# A nanobody loop on a RelE/ParE-family toxin

The target is a RelE/ParE-family toxin from a type II toxin-antitoxin system of Planctomycetota, and the binder is a nanobody of 124 residues. Both the structures and the binding outcomes described here were computed with a prediction model; none was measured in a laboratory. Residues are numbered sequentially along each chain.

Target sequence: MAQLRWSLQAAQDLEDICEFLARNSPQFACVFAQRAMTIIESIPDQPRLGSIVPEYNRPELRERLLYNYRIIYRLHGETVQIVTITHGARLLASDLLSEDG

Starting nanobody: QVQLVESGGGLVQPGGSLRLSCAASGFTDNIGTMGWFRQDPGKEREFVAALDLLDGSTAYADSVKGRFTISRDNAKNTLYLQMNNPKPEDTAVYYCARSIGRLGRLLEPLFLYWGQGTQVTVSS

In silico complex, binder last:
Amino acid sequence: MAQLRWSLQAAQDLEDICEFLARNSPQFACVFAQRAMTIIESIPDQPRLGSIVPEYNRPELRERLLYNYRIIYRLHGETVQIVTITHGARLLASDLLSEDG
Amino acid sequence: QVQLVESGGGLVQPGGSLRLSCAASGFTDNIGTMGWFRQDPGKEREFVAALDLLDGSTAYADSVKGRFTISRDNAKNTLYLQMNNPKPEDTAVYYCARSIGRLGRLLEPLFLYWGQGTQVTVSS
């Protein structure tokens, strides 16, 4: 079973997201935090369940989705590191989904 | 998986001392904050003390400043609450808790890990 580790960036991201959500709904911020932690704590059991992050297309860089957010993590040996939590629409919409190429 | 197990509760006389312990497992990083909370039956949970795992800074509720001390043994992954000169109003169930958040932000939704609690009773 892999070990779970948080980066400082990911911890900061979760704090920032929860603070943002709490301005409109403290109740939803709590729901978001609980669901995020449920997903994150499940990752070591099935590390390859998350999709490969398409921006990099490397098998060790994976993501899980929660609402409009991407929980991005890296697999390295027996460690799962939570790298960042970011709003999915910004990362995917303009650069990666361009079909005009 | 992350687990928090409190111990050390019991009966103590006013003016005595008691030390609570919280054994933490499943942590592999120095991120977040650990703390102690307490609750009487029928009342809301009350903050007691917290310690930032990254820089070691601490915070205390005004009602316990100068009497209680929070500390951590990193080698044993154990959080302590030293309760000196306890008063009858300190009687409560004491809970160990952990947040992924930093002490200076203390976002309540991020306290997602809780122990089962240990009873402290201060006799009069």

## The site and the loops that face it

The site on the target combined a strand, Q3 to W6, with helical residues running from L8 to E41. It offered two kinds of surface. One was greasy, with W6, L8, A11, L14, C18, C30, A33 and M37. The other was acidic, with E15, D16, E19 and E41. In the starting model, the binder's CDR3 covered most of this area, while T28 and I31 of CDR1 sat against the strand and the start of the helix.

Each variant below changed one or two binder residues in the best design so far, called the reference. A useful exercise is to guess each outcome from the edit before reading on.

## Along CDR3, with CDR1 at its side

The first variant carried two CDR3 edits, G101->I and Y113->W. It was predicted to bind worse, so the starting design remained the reference. There, the binder's Y113 lay against the target's M37 and E41 and hydrogen-bonded to E41, while G101 made little contact. The variant's model gave no trustworthy placement for either new side chain. Tryptophan keeps an aromatic ring but lacks tyrosine's hydroxyl, which may have mattered near E41, though the pair cannot be separated.

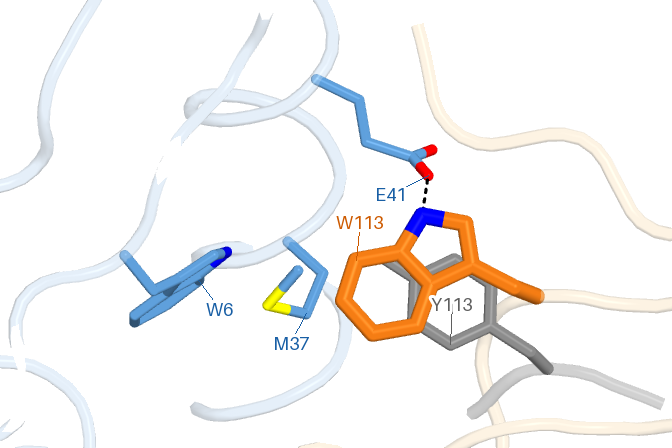
Close-up of Y113->W, with the old side chain in gray, the new one in orange and the target's W6, M37 and E41 in blue. These views use one predicted model apiece and draw its polar contacts as dashes; a bond that most other predictions lack is treated as absent in the text.

The next variant carried R105->L, also in CDR3. The predicted effect was negative, and the reference stayed as it was. R105 had formed salt bridges with three acidic target residues, E15, D16 and E19. Leucine is uncharged and cannot replace them, which probably explains the loss, although its own position was not reliably modelled.

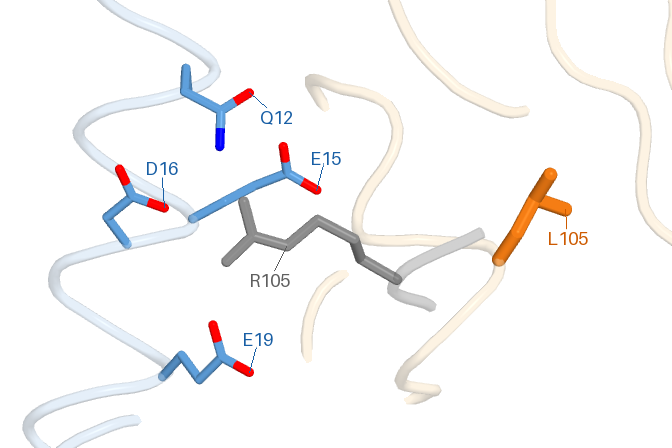
R105->L laid onto the earlier design's pose, with the target's Q12, E15, D16 and E19.

I100->N came next, at a CDR3 position facing the greasy part of the site. This variant was predicted to bind far worse and was not carried forward. In the reference, I100 rested on the target's W6, A11 and L14. Asparagine is polar, and a likely reason for the drop is that it suits such nonpolar neighbours poorly. No dependable contacts could be read for it.

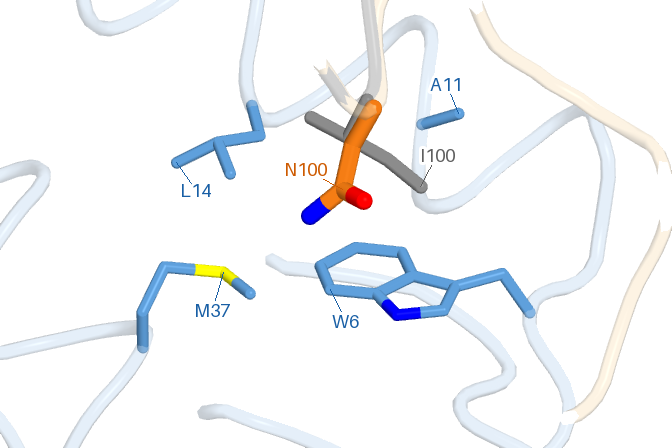
I100->N laid onto the earlier design's pose, with the target's W6, A11, L14 and M37.

Another variant joined a CDR1 edit, T28->W, to a CDR3 edit, R105->N. It was predicted to bind worse, and the reference was kept. T28 had touched the target's Q3, and R105 had held its salt bridges to E15, D16 and E19. Asparagine is polar but carries no charge, so the loss of those bridges may have contributed. The share owed to T28->W is unknown, as neither new residue was placed with confidence.

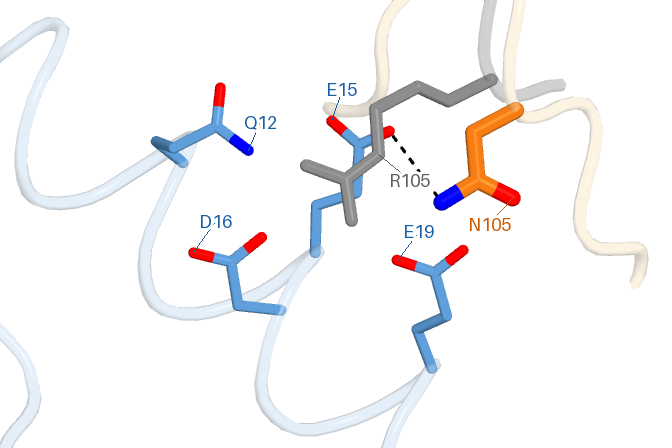
Close-up of R105->N, with the target's Q12, E15, D16 and E19.

R102->K tested a like-for-like charge in CDR3. No clear change in binding was predicted, and the reference was retained. R102 had met the target's E15 through a hydrogen bond from its own backbone, and K102 did the same. Since the edit preserved both that bond and the positive charge, a neutral result is reasonable. The neighbouring L107 also gained contact with E19, without a visible benefit.

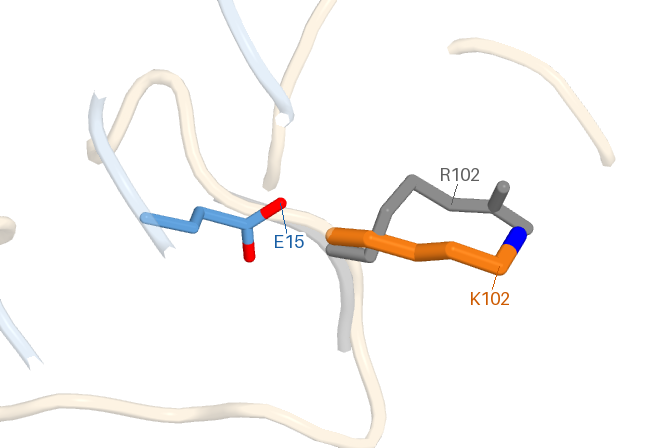
Close-up of R102->K beside the target's E15.

## The far end of CDR3, near M37 and E41

L112->Y placed an aromatic residue near the end of CDR3. The variant was predicted to bind far better and became the new reference. L112 had rested on the target's A33, Q34 and M37; Y112 shifted to M37 and E41. Tyrosine pairs a broad ring with a polar hydroxyl, and this mixture probably suits a patch where a greasy methionine lies close to polar and charged residues.

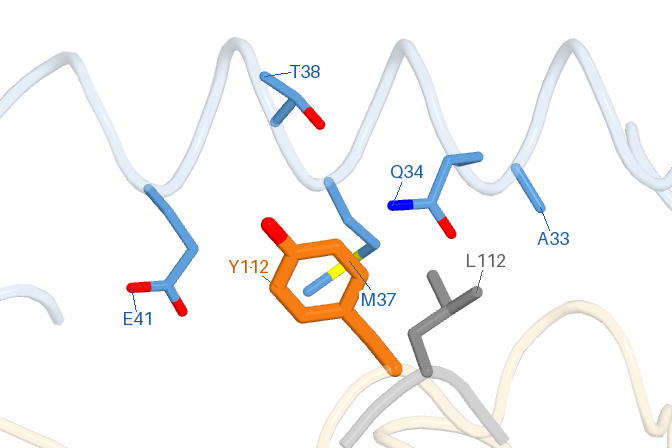
Close-up of L112->Y, with the target's A33, Q34, M37, T38 and E41.

With Y112 in place, the following variant carried Y113->A. It was predicted to bind worse, and the reference did not change. Y113 had contacted the target's M37 and E41 and hydrogen-bonded to E41, whereas A113 made no lasting contact with the target. Alanine is too small and nonpolar to supply either interaction, the likeliest cause of the loss. L107 also gave up its contact with E15.

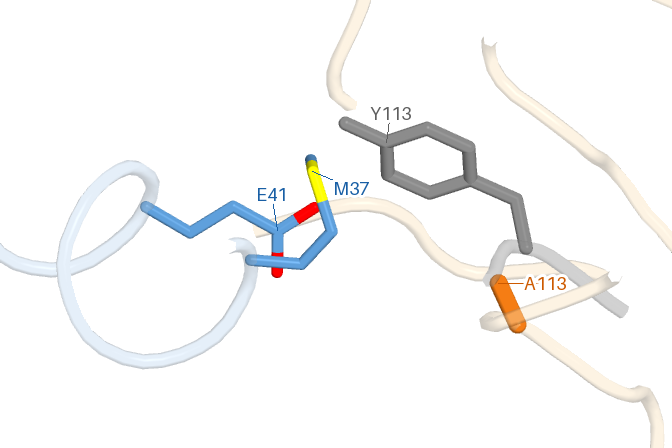
Close-up of Y113->A, with the target's M37 and E41.

R102->Y returned to the position beside E15. Here the predicted effect was strongly negative, and the edit was dropped. In the reference, R102 made its backbone hydrogen bond to the target's E15 and also lay against that residue. The pose of Y102 was too uncertain to interpret. Tyrosine lacks the positive charge that arginine and lysine share, which may be why lysine was tolerated here and tyrosine was not.

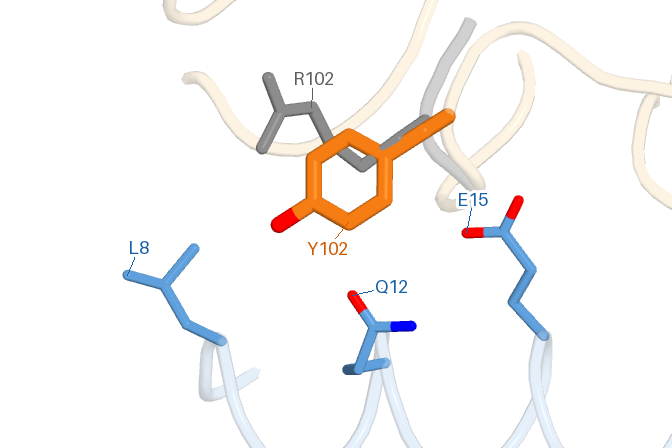
Close-up of R102->Y, with the target's L8, Q12 and E15.

## CDR1 at the strand, CDR3 over the helix

D29->Y changed a CDR1 residue near the target's strand. The variant was predicted to bind far worse and was set aside. D29 had only grazed the target's R5 and W6, so the size of the drop exceeds what its contacts would suggest. One possible factor is the loss of a negative charge close to the positively charged R5. The model did not settle on a position for Y29.

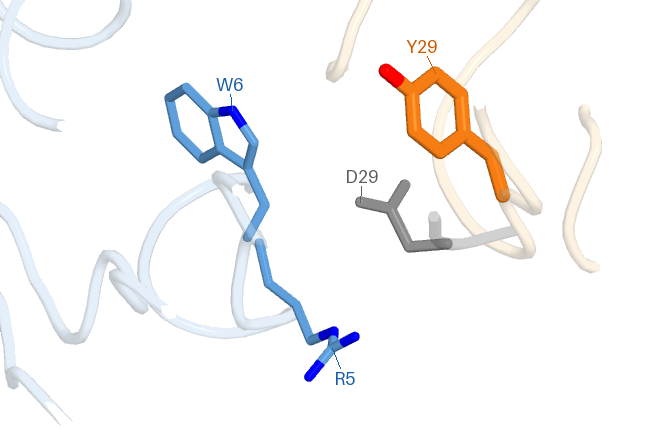
D29->Y laid onto the earlier design's pose, with the target's R5 and W6.

A double variant then combined T28->S in CDR1 with Y112->M in CDR3. It was predicted to bind far worse, leaving the reference unchanged. The side chain of T28 had hydrogen-bonded to the backbone of the target's L4; S28 merely brushed Q3 and R5. M112 moved to A33, Q34 and M37, the same residues L112 had touched, and L110 lost its contact with C18. Methionine has neither ring nor hydroxyl, a plausible part of the loss, but the two edits were not separated.

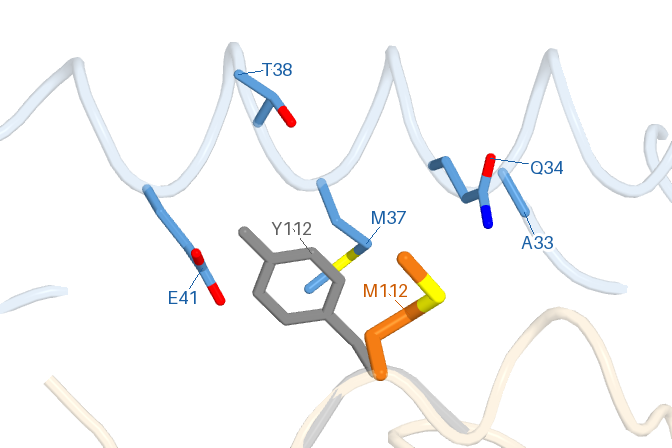
Close-up of Y112->M, with the target's A33, Q34, M37, T38 and E41.

Two CDR3 edits, I100->V and Y112->T, made up the next variant. It was predicted to bind worse and was not adopted. I100 had covered W6, A11 and L14 on the target, while V100 kept only W6. Y112 had reached M37 and E41, while T112 kept only M37. Both new side chains are smaller, which fits the shrinking contact, but the pair does not show which edit did the harm.

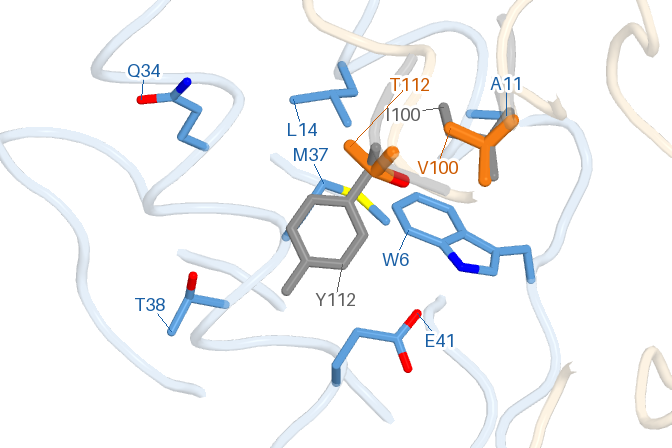
Close-up of I100->V and Y112->T, with the target's W6, A11, L14, Q34, M37, T38 and E41.

L110->A trimmed a CDR3 side chain over the helix. The predicted effect was again strongly negative, and the reference stood. L110 had nestled against the target's L14, E15 and C18. Alanine offers much less nonpolar surface, which probably left this area poorly covered, though A110 itself could not be located reliably.

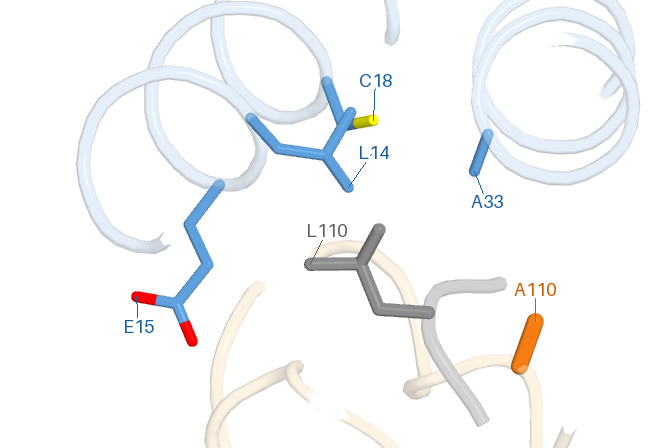
Close-up of L110->A, with the target's L14, E15, C18 and A33.

The next variant carried two neighbouring CDR1 edits, T28->P and D29->G. It was predicted to bind far worse and went no further. T28 had supplied a side-chain hydrogen bond to the backbone of the target's L4, and D29 had sat lightly near R5 and W6. Neither proline nor glycine has a polar side chain, so that bond could not be replaced. How much each edit cost remains open, since neither residue was confidently placed.

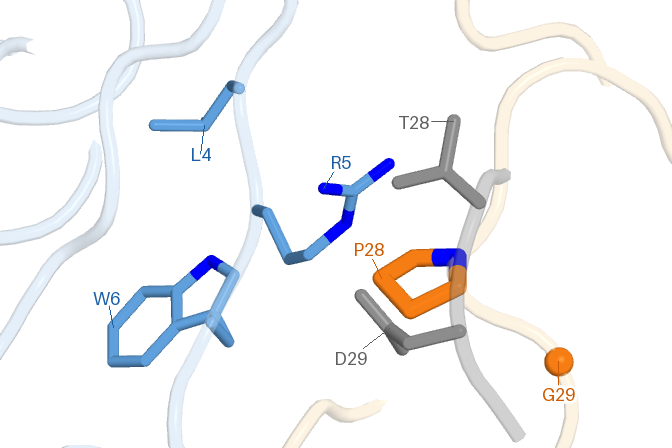
T28->P and D29->G laid onto the earlier design's pose, with the target's L4, R5 and W6.

## Around C30, and back to M37

P109->V altered the CDR3 residue nearest C30. This variant was predicted to bind better and became the new reference, now holding both V109 and Y112. P109 had touched only the target's C30, whereas V109 reached C18, C30 and A33. These are small, largely nonpolar neighbours, and the wider contact with a greasy valine is a sensible explanation for the gain.

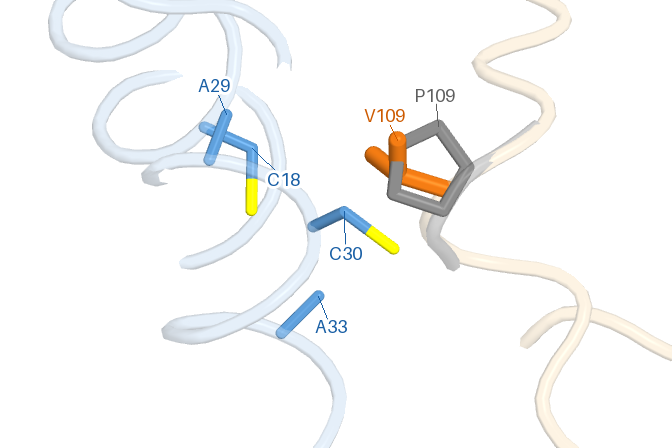
Close-up of P109->V, with the target's C18, A29, C30 and A33.

Y112->F removed only a hydroxyl. The variant was predicted to bind worse, and Y112 was kept. In the updated reference, Y112 lay on the target's Q34 and M37 and hydrogen-bonded to T38. F112 still covered M37 and also touched E41, but it had no hydroxyl with which to keep the bond to T38. The ring alone therefore seems insufficient at this position.

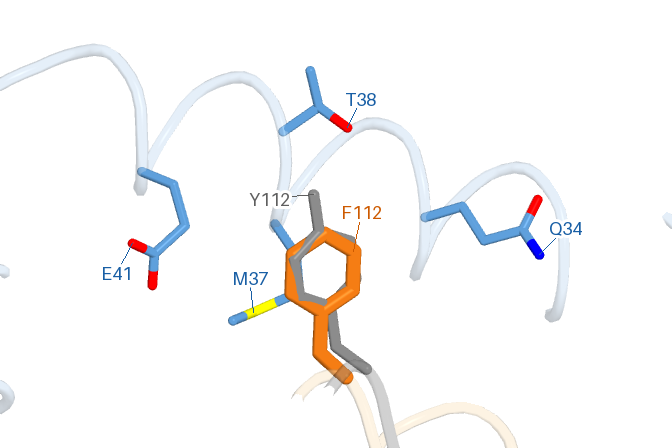
Close-up of Y112->F, with the target's Q34, M37, T38 and E41.

I100->V appeared again, this time with G104->R, also in CDR3. The pair was predicted to bind better, and both edits entered the reference. Yet I100 had touched W6, A11, L14 and M37 on the target, and V100 kept only W6 and M37. Neither G104 nor R104 made steady contact with the target. The contacts thus do not explain the gain, and it cannot be assigned to either edit.

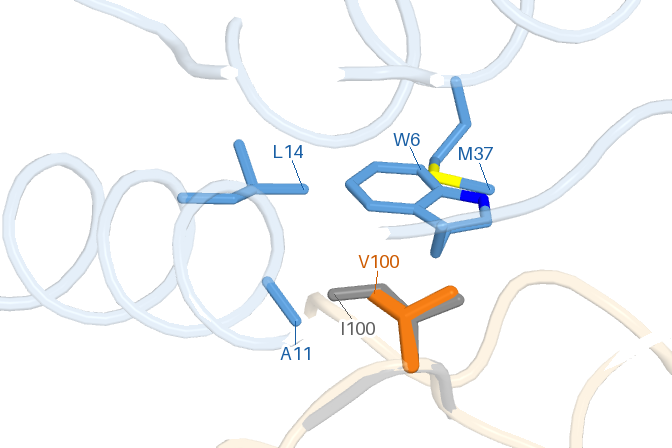
Close-up of I100->V, with the target's W6, A11, L14 and M37.

## W6 and E41, at opposite ends of the site

The next variant combined I31->V in CDR1 with Y113->L in CDR3. It was predicted to bind far worse, and the reference was unchanged. I31 had rested on the target's W6 and L8, and Y113 on M37 and E41 with its hydrogen bond to E41. Leucine cannot make that bond, which may account for part of the drop. The contribution of I31->V is unresolved, and the model placed neither new side chain clearly.

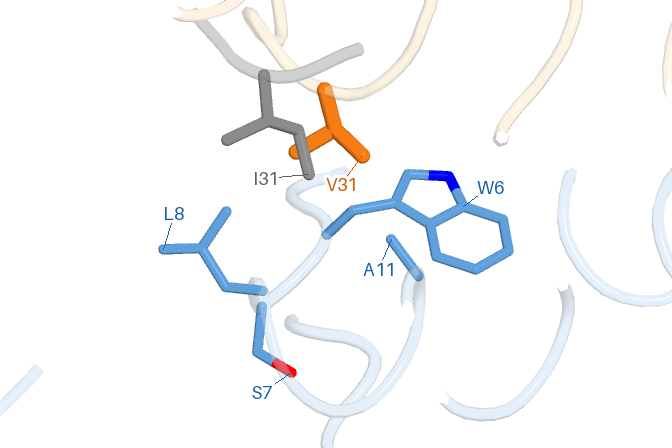
Close-up of I31->V, with the target's W6, S7, L8 and A11.

D29->G was then tried by itself. It was predicted to bind worse and was rejected. In the current reference, D29's side chain hydrogen-bonded to the backbone of the target's W6. Glycine has no side chain to do this, and G29 made no steady contact, so the missing bond is the simplest explanation.

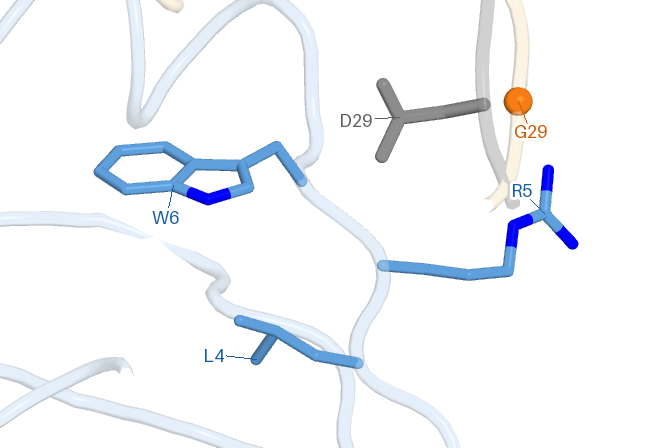
Close-up of D29->G, with the target's L4, R5 and W6.

Another variant paired R105->Y with Y113->K, both in CDR3. It was predicted to bind far worse, and the reference held. Y105 still touched the target's E15 and E19 but lost the salt bridges to E15, D16 and E19. K113 gained a salt bridge with E41 but gave up tyrosine's hydrogen bond and its contact with M37. L110 picked up C18, while Y112 lost Q34. An uncharged residue facing three acids is a likely weakness, though the edits were tested only together.

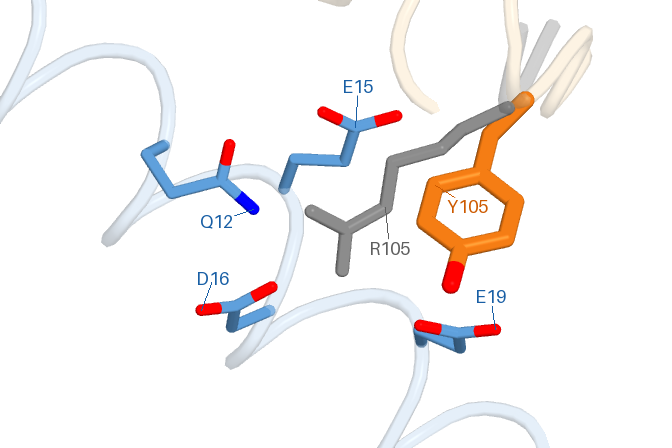
Close-up of R105->Y, with the target's Q12, E15, D16 and E19.

## The assembled interface

The best design carried I100->V, G104->R, P109->V and L112->Y, and was predicted to bind far better than the starting nanobody.

Final nanobody: QVQLVESGGGLVQPGGSLRLSCAASGFTDNIGTMGWFRQDPGKEREFVAALDLLDGSTAYADSVKGRFTISRDNAKNTLYLQMNNPKPEDTAVYYCARSVGRLRRLLEVLFYYWGQGTQVTVSS

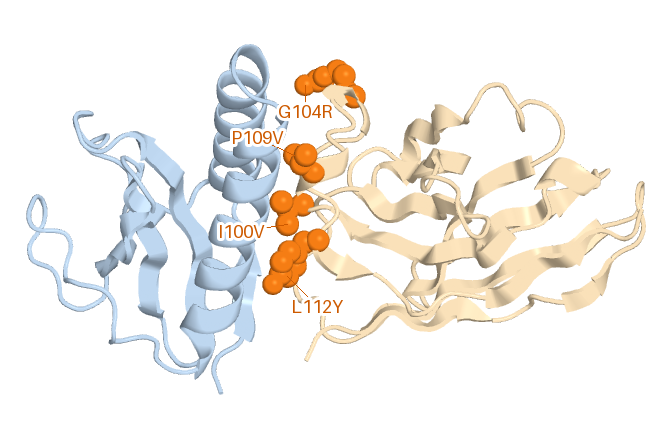
The whole final complex, with the target in pale blue, the binder in pale orange and the side chains that differ from the start as orange spheres.

## What this target wants from a binder

The predictions favor a CDR3 that matches greasy residues to the helix and positive charge to its acids. Position 105 should keep arginine, facing E15, D16 and E19: leucine alone did worse, and asparagine and tyrosine did no better in pairs. At 102, a positive residue beside E15 is favored; lysine served as well as arginine, and tyrosine did not.

Position 112 calls for tyrosine, ring and hydroxyl together. Leucine and phenylalanine were both weaker in direct comparisons, and methionine and threonine fell short in pairs. Position 113 also favors tyrosine, for M37 and E41. Alanine alone did worse, as did the pairs bringing tryptophan, leucine or lysine.

Over the nonpolar surface, leucine at 110 and valine at 109 are favored, and shrinking 110 to alanine is best avoided. Position 100 needs a greasy residue rather than asparagine, but the choice between isoleucine and valine is unsettled, as is the value of arginine at 104.

In CDR1, aspartate at 29 is favored over glycine or tyrosine. Threonine at 28 and isoleucine at 31 look worth keeping for their contacts with the strand and L8, although their replacements were tested only alongside other edits.